The target is a SEC-C domain-containing protein from Bacillota. Its binding site combines an aromatic helical surface with a stretch rich in lysine and arginine.

Target sequence: MSLHRRWSEWIGGQTDDTFDAFWEEYSSAEERIYRDILQRYPAVPQGILGELAESYGIEPVLYMGFLDGINSSLKEPLPLEKFDEQSEFTLDIDYDVLLFNMHVAAADYLYGLEEWDRVFSADEQEAIYSRYRRSKTVIREPKIGRNDPCPCGSGKKYKKCCGKDA

Starting 90-residue minibinder: MIEELKEFVAKFKEMADTGRPNNEALAEALELLQFAPPSEADEEIDEAIEILQDLLAFPDNTMDAYYYHQLRKLIKTVREIIEILEEAEQ

The predicted pose of the binder on its target:
């Protein structure tokens, strides 16, 4: 069974009772890897999968989980299904896409890393966040949503103003 | 609404069990909750709305660890909404 399939089966096999412990292990490992990558910017992360995993003190399957998560943020996706512990690769990261995707993932433990300051200015980080917020806005003739500003002009959300009686 | 939310939980569980996204179910749940009247579950409803919007922003074929994490949080949050609403009916 390939390393990528082992990862997929591990995460897909979690239950309501086991997922929180799994997530704590995964997110902790991921935070360490991303902090290191950002801290070394503009160095391009590269190496052999098994050696990289060992350097972070994690199992290869958990490192594959990190690769699975970052793959959509690389300038060229890696063929992770073909990877094993001996695979050598380079992470050609598109950092704008990476930070945007961290917001989509609601990964505040990642997009909030102080080491992002080594890659983007505060203004650049804010611009990426603003672009993410705009991508969630549906442009159509709207009904008044519960969280929209109340049309009466109070400055309150509709649910807390005119929508209270609805 | 309680019965509709239970149906959505079943659909969200199926997504987690099969690894296949169901954007139609996510969009329908978002519409239901976005226009829900005020209730004792308002905080949980607001949280569910945020999660639904984020899941709909994922690429169509992505079921990575972040997606699973958000999906399981959504299921938990919608179950909490159901509990709060059921208690309010008593």
């Amino acid at each position: 069974m390939s390393l990528h399939r082992r990862w997929s089966e591990w995460i897909g096999g979690q239950t309501d009772d086991t997922f929180d412990a799994f997530w704590e292990e995964y997110s902790s490992a991921e935070e360490r890897i991303y902090r290191d990558i950002l801290q070394r910017y503009p160095a391009v992360p590269q190496g052999i999968l098994g050696e990289l995993a060992e350097s972070y003190g994690i199992e290869p399957v958990l490192y594959m989980g990190f690769l699975d998560g970052i793959n959509s943020s690389l300038k060229e996706p890696l063929p992770l299904e073909k990877f094993d512990e001996q695979s050598e690769f380079t992470l050609d990261i598109d950092y704008d896409v990476l930070l945007f995707n961290m917001h989509v993932a609601a990964a505040d433990y990642l997009y909030g890393l102080e080491e992002w300051d080594r890659v983007f200015s505060a203004d650049e980080q804010e611009a990426i966040y603003s672009r993410y917020r705009r991508s969630k806005t549906v442009i159509r003739e709207p009904k008044i949503g519960r969280n929209d500003p109340c049309p009466c002009g109070s400055g309150k959300k509709y649910k807390k103003c005119c929508g209270k009686d609805a | 609404m309680i019965e509709e939310l239970k149906e959505f939980v079943a659909k969200f569980k199926e997504m987690a069990d099969t690894g296949r996204p169901n954007n139609e179910a996510l969009a329908e749940a978002l519409e239901l909750l976005q226009f829900a009247p005020p209730s004792e579950a308002d905080e949980e409803i607001d949280e569910a709305i945020e999660i639904l919007q984020d899941l709909l922003a994922f690429p169509d074929n992505t079921m990575d660890a972040y997606y699973y994490h958000q999906l399981r949080k959504l299921i938990k949050t919608v179950r909490e909404i159901i509990e709060i609403l059921e208690e309010a009916e008593q």

All structures and outcomes here are a model's predictions, plausible but untested by experiment. Substitutions are always in the binder, and three-letter names denote target residues unless marked otherwise. The baseline is the best design so far.

## Position 65

Problem: Alanine 65 rests against Trp7 and Tyr26. What does alanine 65 to serine do?

Solution: The mutant scores level with the baseline. In a shifted pose, serine adds contact with Trp23 and a hydrogen bond to Tyr26, perhaps just repaying the cost of burying its hydroxyl.

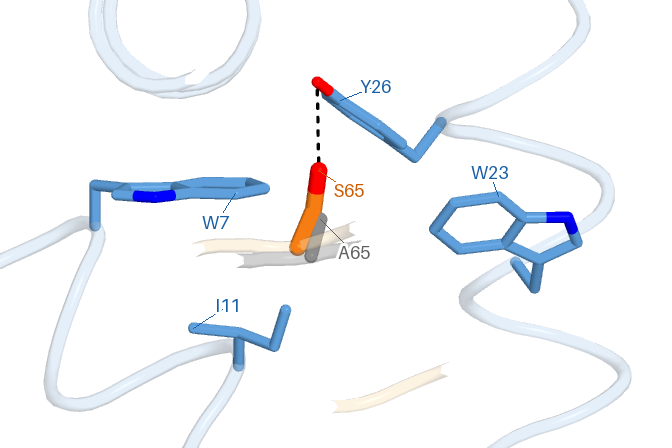
Alanine 65 (gray) to serine (orange), with target residues Trp7, Trp23 and Tyr26 in blue. Dashes in these pictures mark polar contacts in a single prediction; the description keeps to bonds found in a majority of the models.

## Position 69

Problem: Histidine 69 touches Phe19 and hydrogen-bonds to Trp23. How does histidine 69 to tryptophan fare?

Solution: Predicted binding holds steady. Tryptophan reaches Ala106 and Tyr109 but loses the hydrogen bond, possibly an even trade.

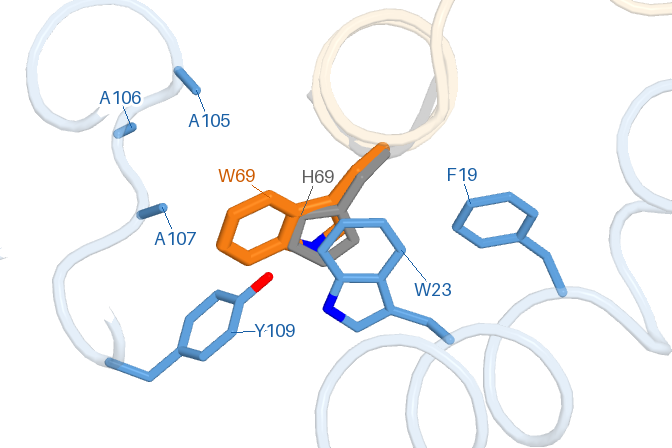
Histidine 69 to tryptophan, with Phe19, Trp23, Ala106 and Tyr109.

## Positions 35 and 50

Problem: Phenylalanine 35 lies against Lys143, and glutamate 50 pairs with Arg133 and Lys136. What about phenylalanine 35 to histidine with glutamate 50 to serine?

Solution: The pair is predicted to improve binding and enters the baseline. Histidine makes no lasting contact, while serine hydrogen-bonds to Lys136. The pose shifts, pairing binder Asp42 with Arg140 and Lys143. That may contribute, though neither substitution can be credited alone.

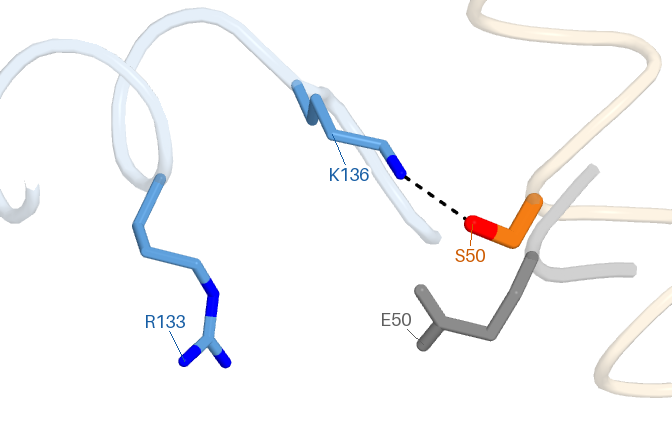
Glutamate 50 to serine, with Arg133 and Lys136.

## Positions 68 and 69

Problem: Tyrosine 68 covers Ile11, Gly12 and Phe19, while histidine 69 meets Phe19 and Trp23. What follows from tyrosine 68 to arginine plus histidine 69 to proline?

Solution: This mutant scores below the baseline. Arginine bonds to the backbone of Ile11 and Gln14, and proline still touches both rings. Proline may distort the binder's fourth helix, or the tyrosine ring may be missed.

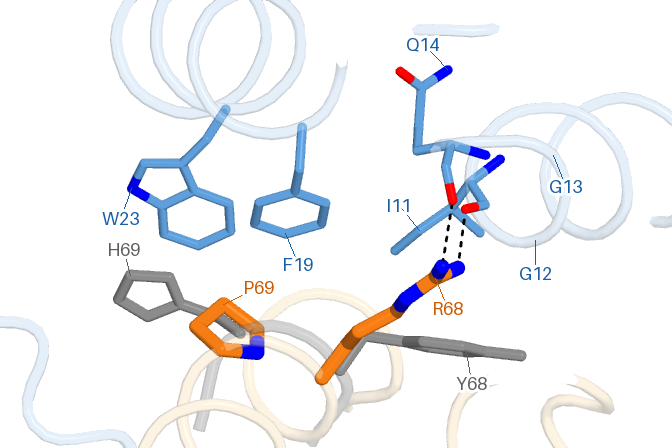
Tyrosine 68 to arginine and histidine 69 to proline, with Ile11, Gln14, Phe19 and Trp23.

## Positions 42 and 72

Problem: Aspartate 42 pairs with Arg140 and Lys143. Arginine 72 engages Asp16, Phe19 and the Gln14 backbone. How do aspartate 42 to glutamine and arginine 72 to valine fare?

Solution: They are predicted to impair binding. Glutamine disengages, valine keeps only Phe19, and three other binder residues lose Arg140. Giving up contacts in two regions at once probably matters.

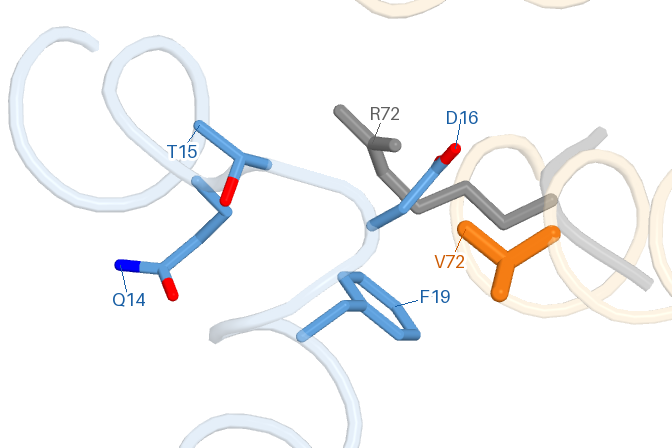
Arginine 72 to valine, with Gln14, Asp16 and Phe19.

## Positions 65 and 72

Problem: Alanine 65 sits against Trp7 and Tyr26, and arginine 72 against Gln14, Asp16 and Phe19. What about alanine 65 to methionine with arginine 72 to isoleucine?

Solution: By the model, this mutant is far less likely to bind. No reliable pose emerges, so any explanation is tentative: methionine may crowd the aromatic rings, while isoleucine cannot form arginine's polar bonds.

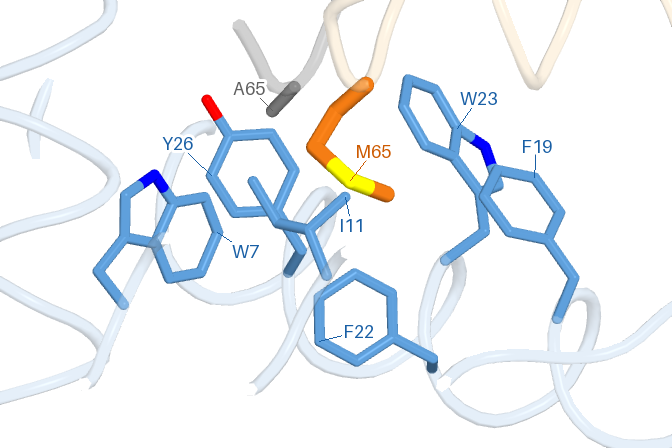
Alanine 65 to methionine, with Trp7, Trp23 and Tyr26.

## Positions 35 and 50

Problem: Histidine 35 has no stable partner, and serine 50 bonds to Lys136. Do histidine 35 to glycine and serine 50 to aspartate matter?

Solution: The prediction hardly moves. Aspartate forms a salt bridge with Lys136, perhaps offset by binder Asp42 losing its bridge to Lys143.

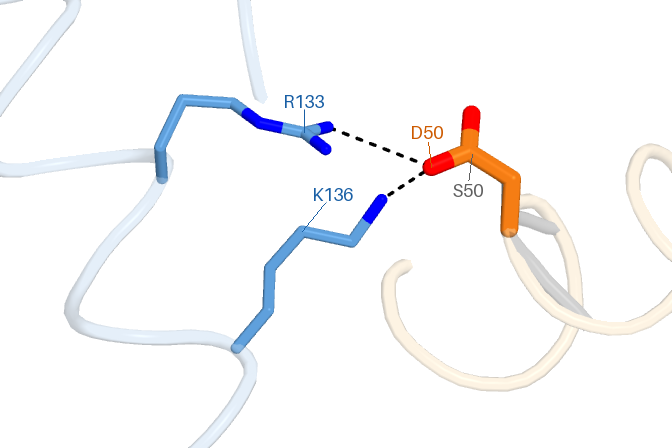
Serine 50 to aspartate near Arg133 and Lys136, with the old binder overlaid on the new pose.

## Positions 54 and 80

Problem: Aspartate 54 bonds to Tyr132 and pairs with Lys136, while glutamate 80 lacks a steady contact. What do aspartate 54 to asparagine and glutamate 80 to lysine do?

Solution: The mutant roughly ties the baseline. Lysine stays unengaged, and asparagine hydrogen-bonds to both partners, suggesting that charge is dispensable at 54.

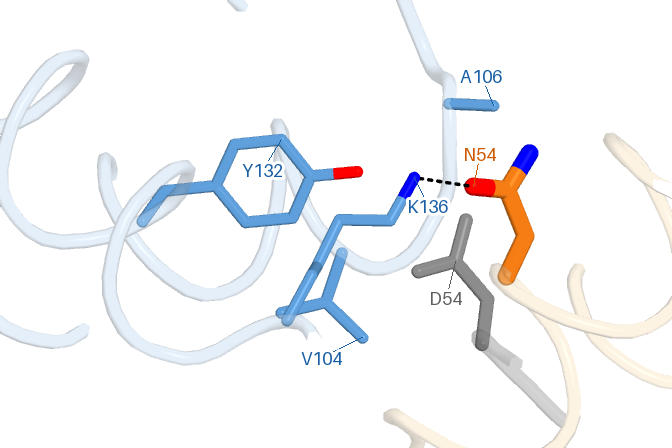
Aspartate 54 to asparagine, with Tyr132 and Lys136.

## Position 35

Problem: Histidine 35 makes no lasting contact. What about histidine 35 to asparagine alone?

Solution: Modelled binding stays similar. Asparagine grazes Lys143, the pose shifts, and binder Asp42 loses both salt bridges, so these appear nonessential.

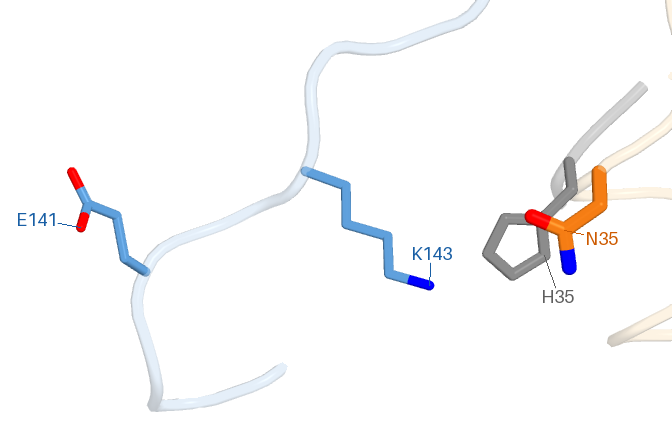
Histidine 35 to asparagine, with Glu141 and Lys143.

## Positions 45 and 46

Problem: Isoleucine 45 leans on Arg140, and aspartate 46 pairs with Arg140 and Lys143. What follows from isoleucine 45 to asparagine with aspartate 46 to proline?

Solution: Little change is predicted. Both positions disengage, but new packing of binder Phe58 on Ala105 and binder Tyr66 on Leu110 may compensate.

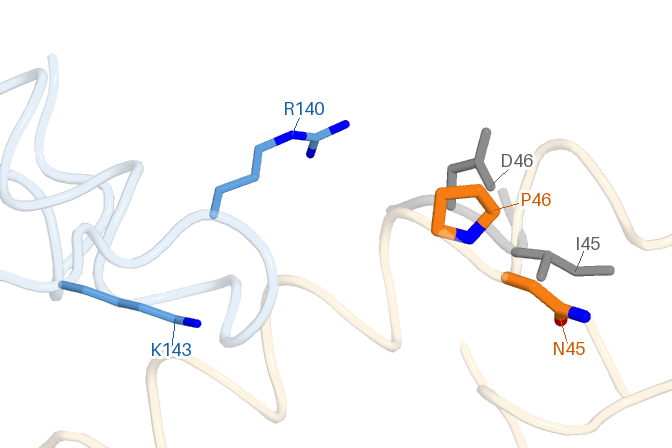
Isoleucine 45 to asparagine and aspartate 46 to proline, with Arg140 and Lys143.

## Positions 45 and 79

Problem: Isoleucine 45 touches Arg140, while arginine 79 has no steady partner in this baseline. How do isoleucine 45 to glutamine and arginine 79 to histidine fare?

Solution: The mutant scores about even. Neither new residue engages in the shifted pose, suggesting that packing on Arg140 contributes little.

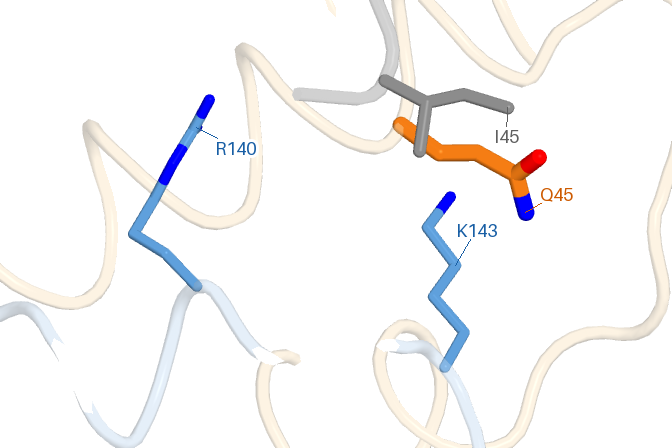
Isoleucine 45 to glutamine, with Arg140 and Lys143.

## Positions 34 and 42

Problem: Glutamine 34 brushes Ile139, Arg140 and Glu141, and aspartate 42 bridges to Arg140 and Lys143. What about glutamine 34 to glutamate plus aspartate 42 to glutamate?

Solution: Expected binding is essentially unchanged. The pose shifts, pairing position 34 with Arg140 and position 42 with Arg146 and Lys159. This basic stretch seems to offer interchangeable partners.

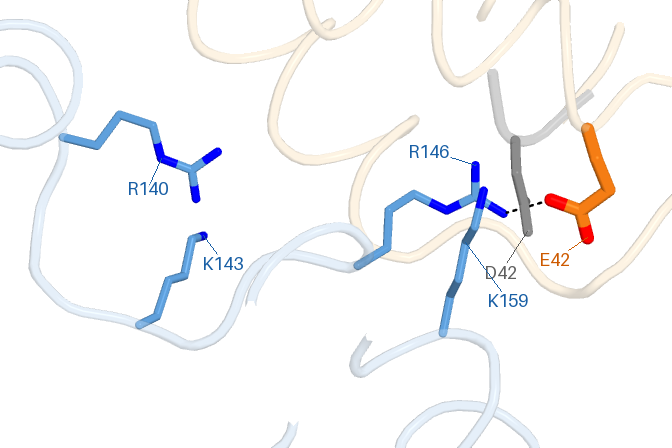
Aspartate 42 to glutamate, with Arg140, Lys143, Arg146 and Lys159.

## Positions 35 and 72

Problem: Histidine 35 is unengaged, whereas arginine 72 holds Gln14, Asp16 and Phe19. What do histidine 35 to glutamate and arginine 72 to phenylalanine do?

Solution: The mutant scores on a par with the baseline. Glutamate finds no partner, and phenylalanine lies across Thr15, Asp16 and Phe19. Its broad ring may replace arginine better than valine or isoleucine can, though none was tried alone.

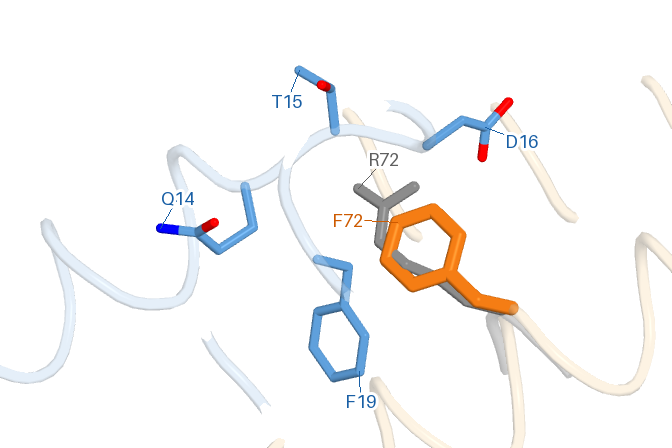
Arginine 72 to phenylalanine, with Thr15, Asp16 and Phe19.

## Position 69

Problem: Histidine 69 rests on Phe19 and Trp23. How does histidine 69 to leucine compare?

Solution: The model finds little difference. Leucine touches the same rings, as tryptophan does, so packing seems to matter more here than histidine's polarity.

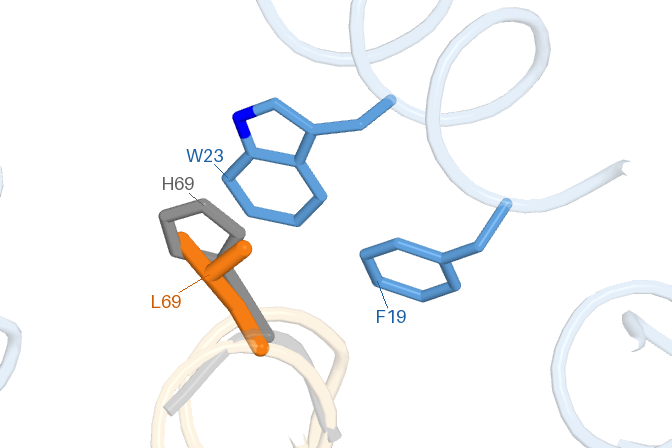
Histidine 69 to leucine, with Phe19 and Trp23.

## Position 66

Problem: Tyrosine 66 contacts Trp23, Gly69 and Ala105 and hydrogen-bonds to Glu30. What does tyrosine 66 to histidine do?

Solution: It is predicted to boost binding greatly, and this mutant becomes the baseline. Histidine hydrogen-bonds to both Glu30 and Tyr109, while binder Phe58 gains Ala105 and binder Asp64 meets Asp68 and Gly69. The smaller ring, with two nitrogens, probably links both polar partners and lets the neighboring loop settle closer.

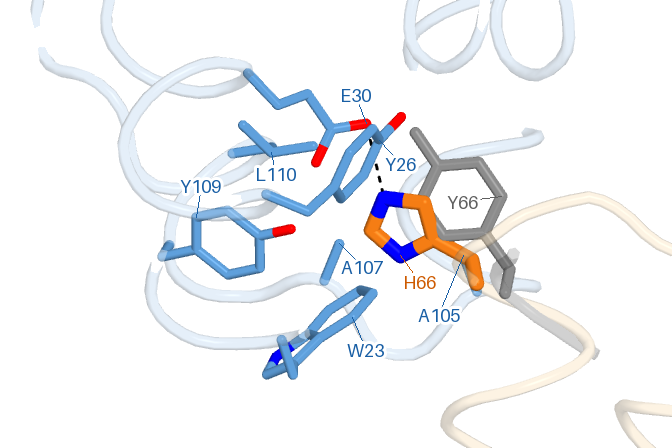
Tyrosine 66 to histidine, with Trp23, Glu30, Ala105 and Tyr109.

## Positions 36 and 45

Problem: Neither alanine 36 nor isoleucine 45 now touches the target consistently. What about alanine 36 to isoleucine with isoleucine 45 to arginine?

Solution: Predicted binding remains much the same, presumably because neither replacement engages the target.

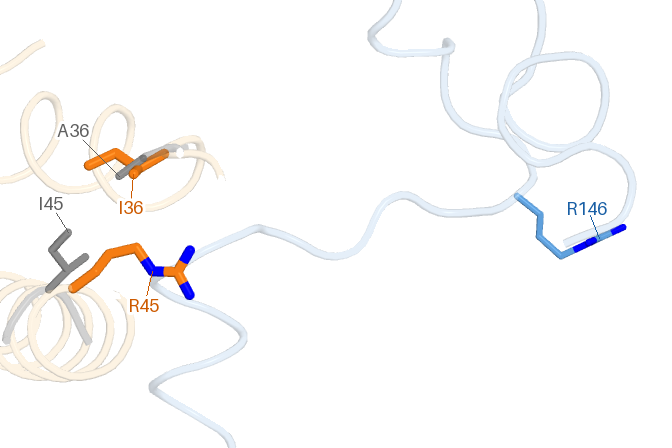
Alanine 36 to isoleucine and isoleucine 45 to arginine, with Arg146.

## Positions 16 and 35

Problem: Alanine 16 grazes Gly12, and histidine 35 remains unpartnered. What follows from alanine 16 to leucine with histidine 35 to phenylalanine?

Solution: The mutant scores above the baseline and replaces it. Leucine still only skims Gly12, while the restored phenylalanine lies along Lys143, Ile144 and Gly145. That packing is a plausible cause, but it is not isolated, and an earlier mutant gains despite removing this ring.

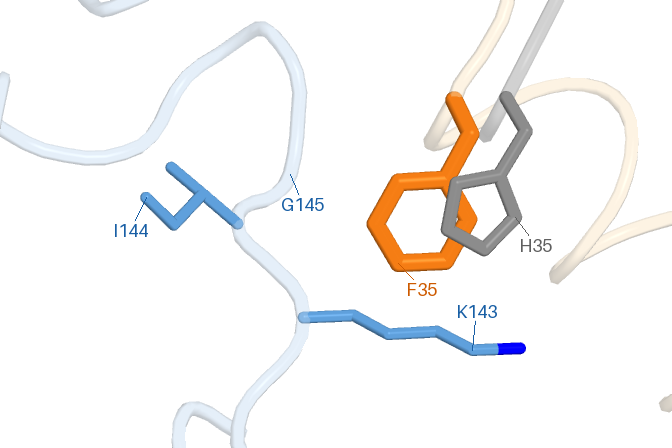
Histidine 35 to phenylalanine, with Lys143, Ile144 and Gly145.

## What the predictions favor

The best design scores far above the start. It carries alanine 16 to leucine, glutamate 50 to serine and tyrosine 66 to histidine, with phenylalanine back at 35.

Final sequence: MIEELKEFVAKFKEMLDTGRPNNEALAEALELLQFAPPSEADEEIDEAISILQDLLAFPDNTMDAHYYHQLRKLIKTVREIIEILEEAEQ

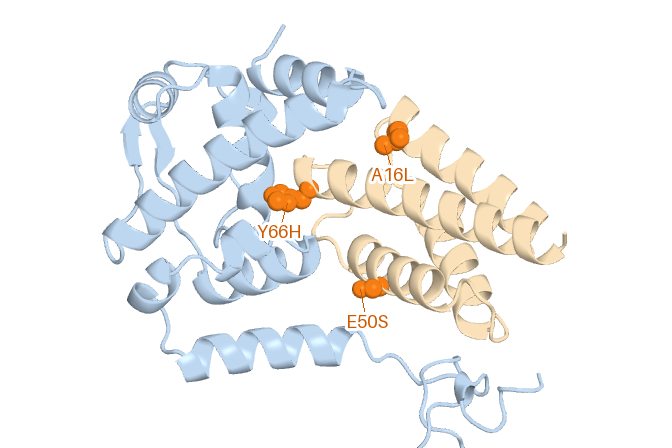
The final complex, with the target pale blue, the binder pale orange and side chains that differ from the start as orange spheres.

The predictions favor an interface anchored by the binder's fourth helix, above all a histidine at 66 linking Glu30 and Tyr109. Around it they favor a small residue at 65, tyrosine at 68, a side chain at 69 that covers Phe19 and Trp23, and arginine or phenylalanine at 72.

Elsewhere, hydrogen-bonding residues at binder positions 50 and 54 suit Lys136, phenylalanine at 58 covers Val104 and Ala105, and phenylalanine at 35 may help along the Lys143 loop. Individual salt bridges to that basic loop appear replaceable. The features to avoid, each seen only in paired substitutions, are bulk at 65, arginine at 68 with proline at 69, and beta-branched side chains at 72.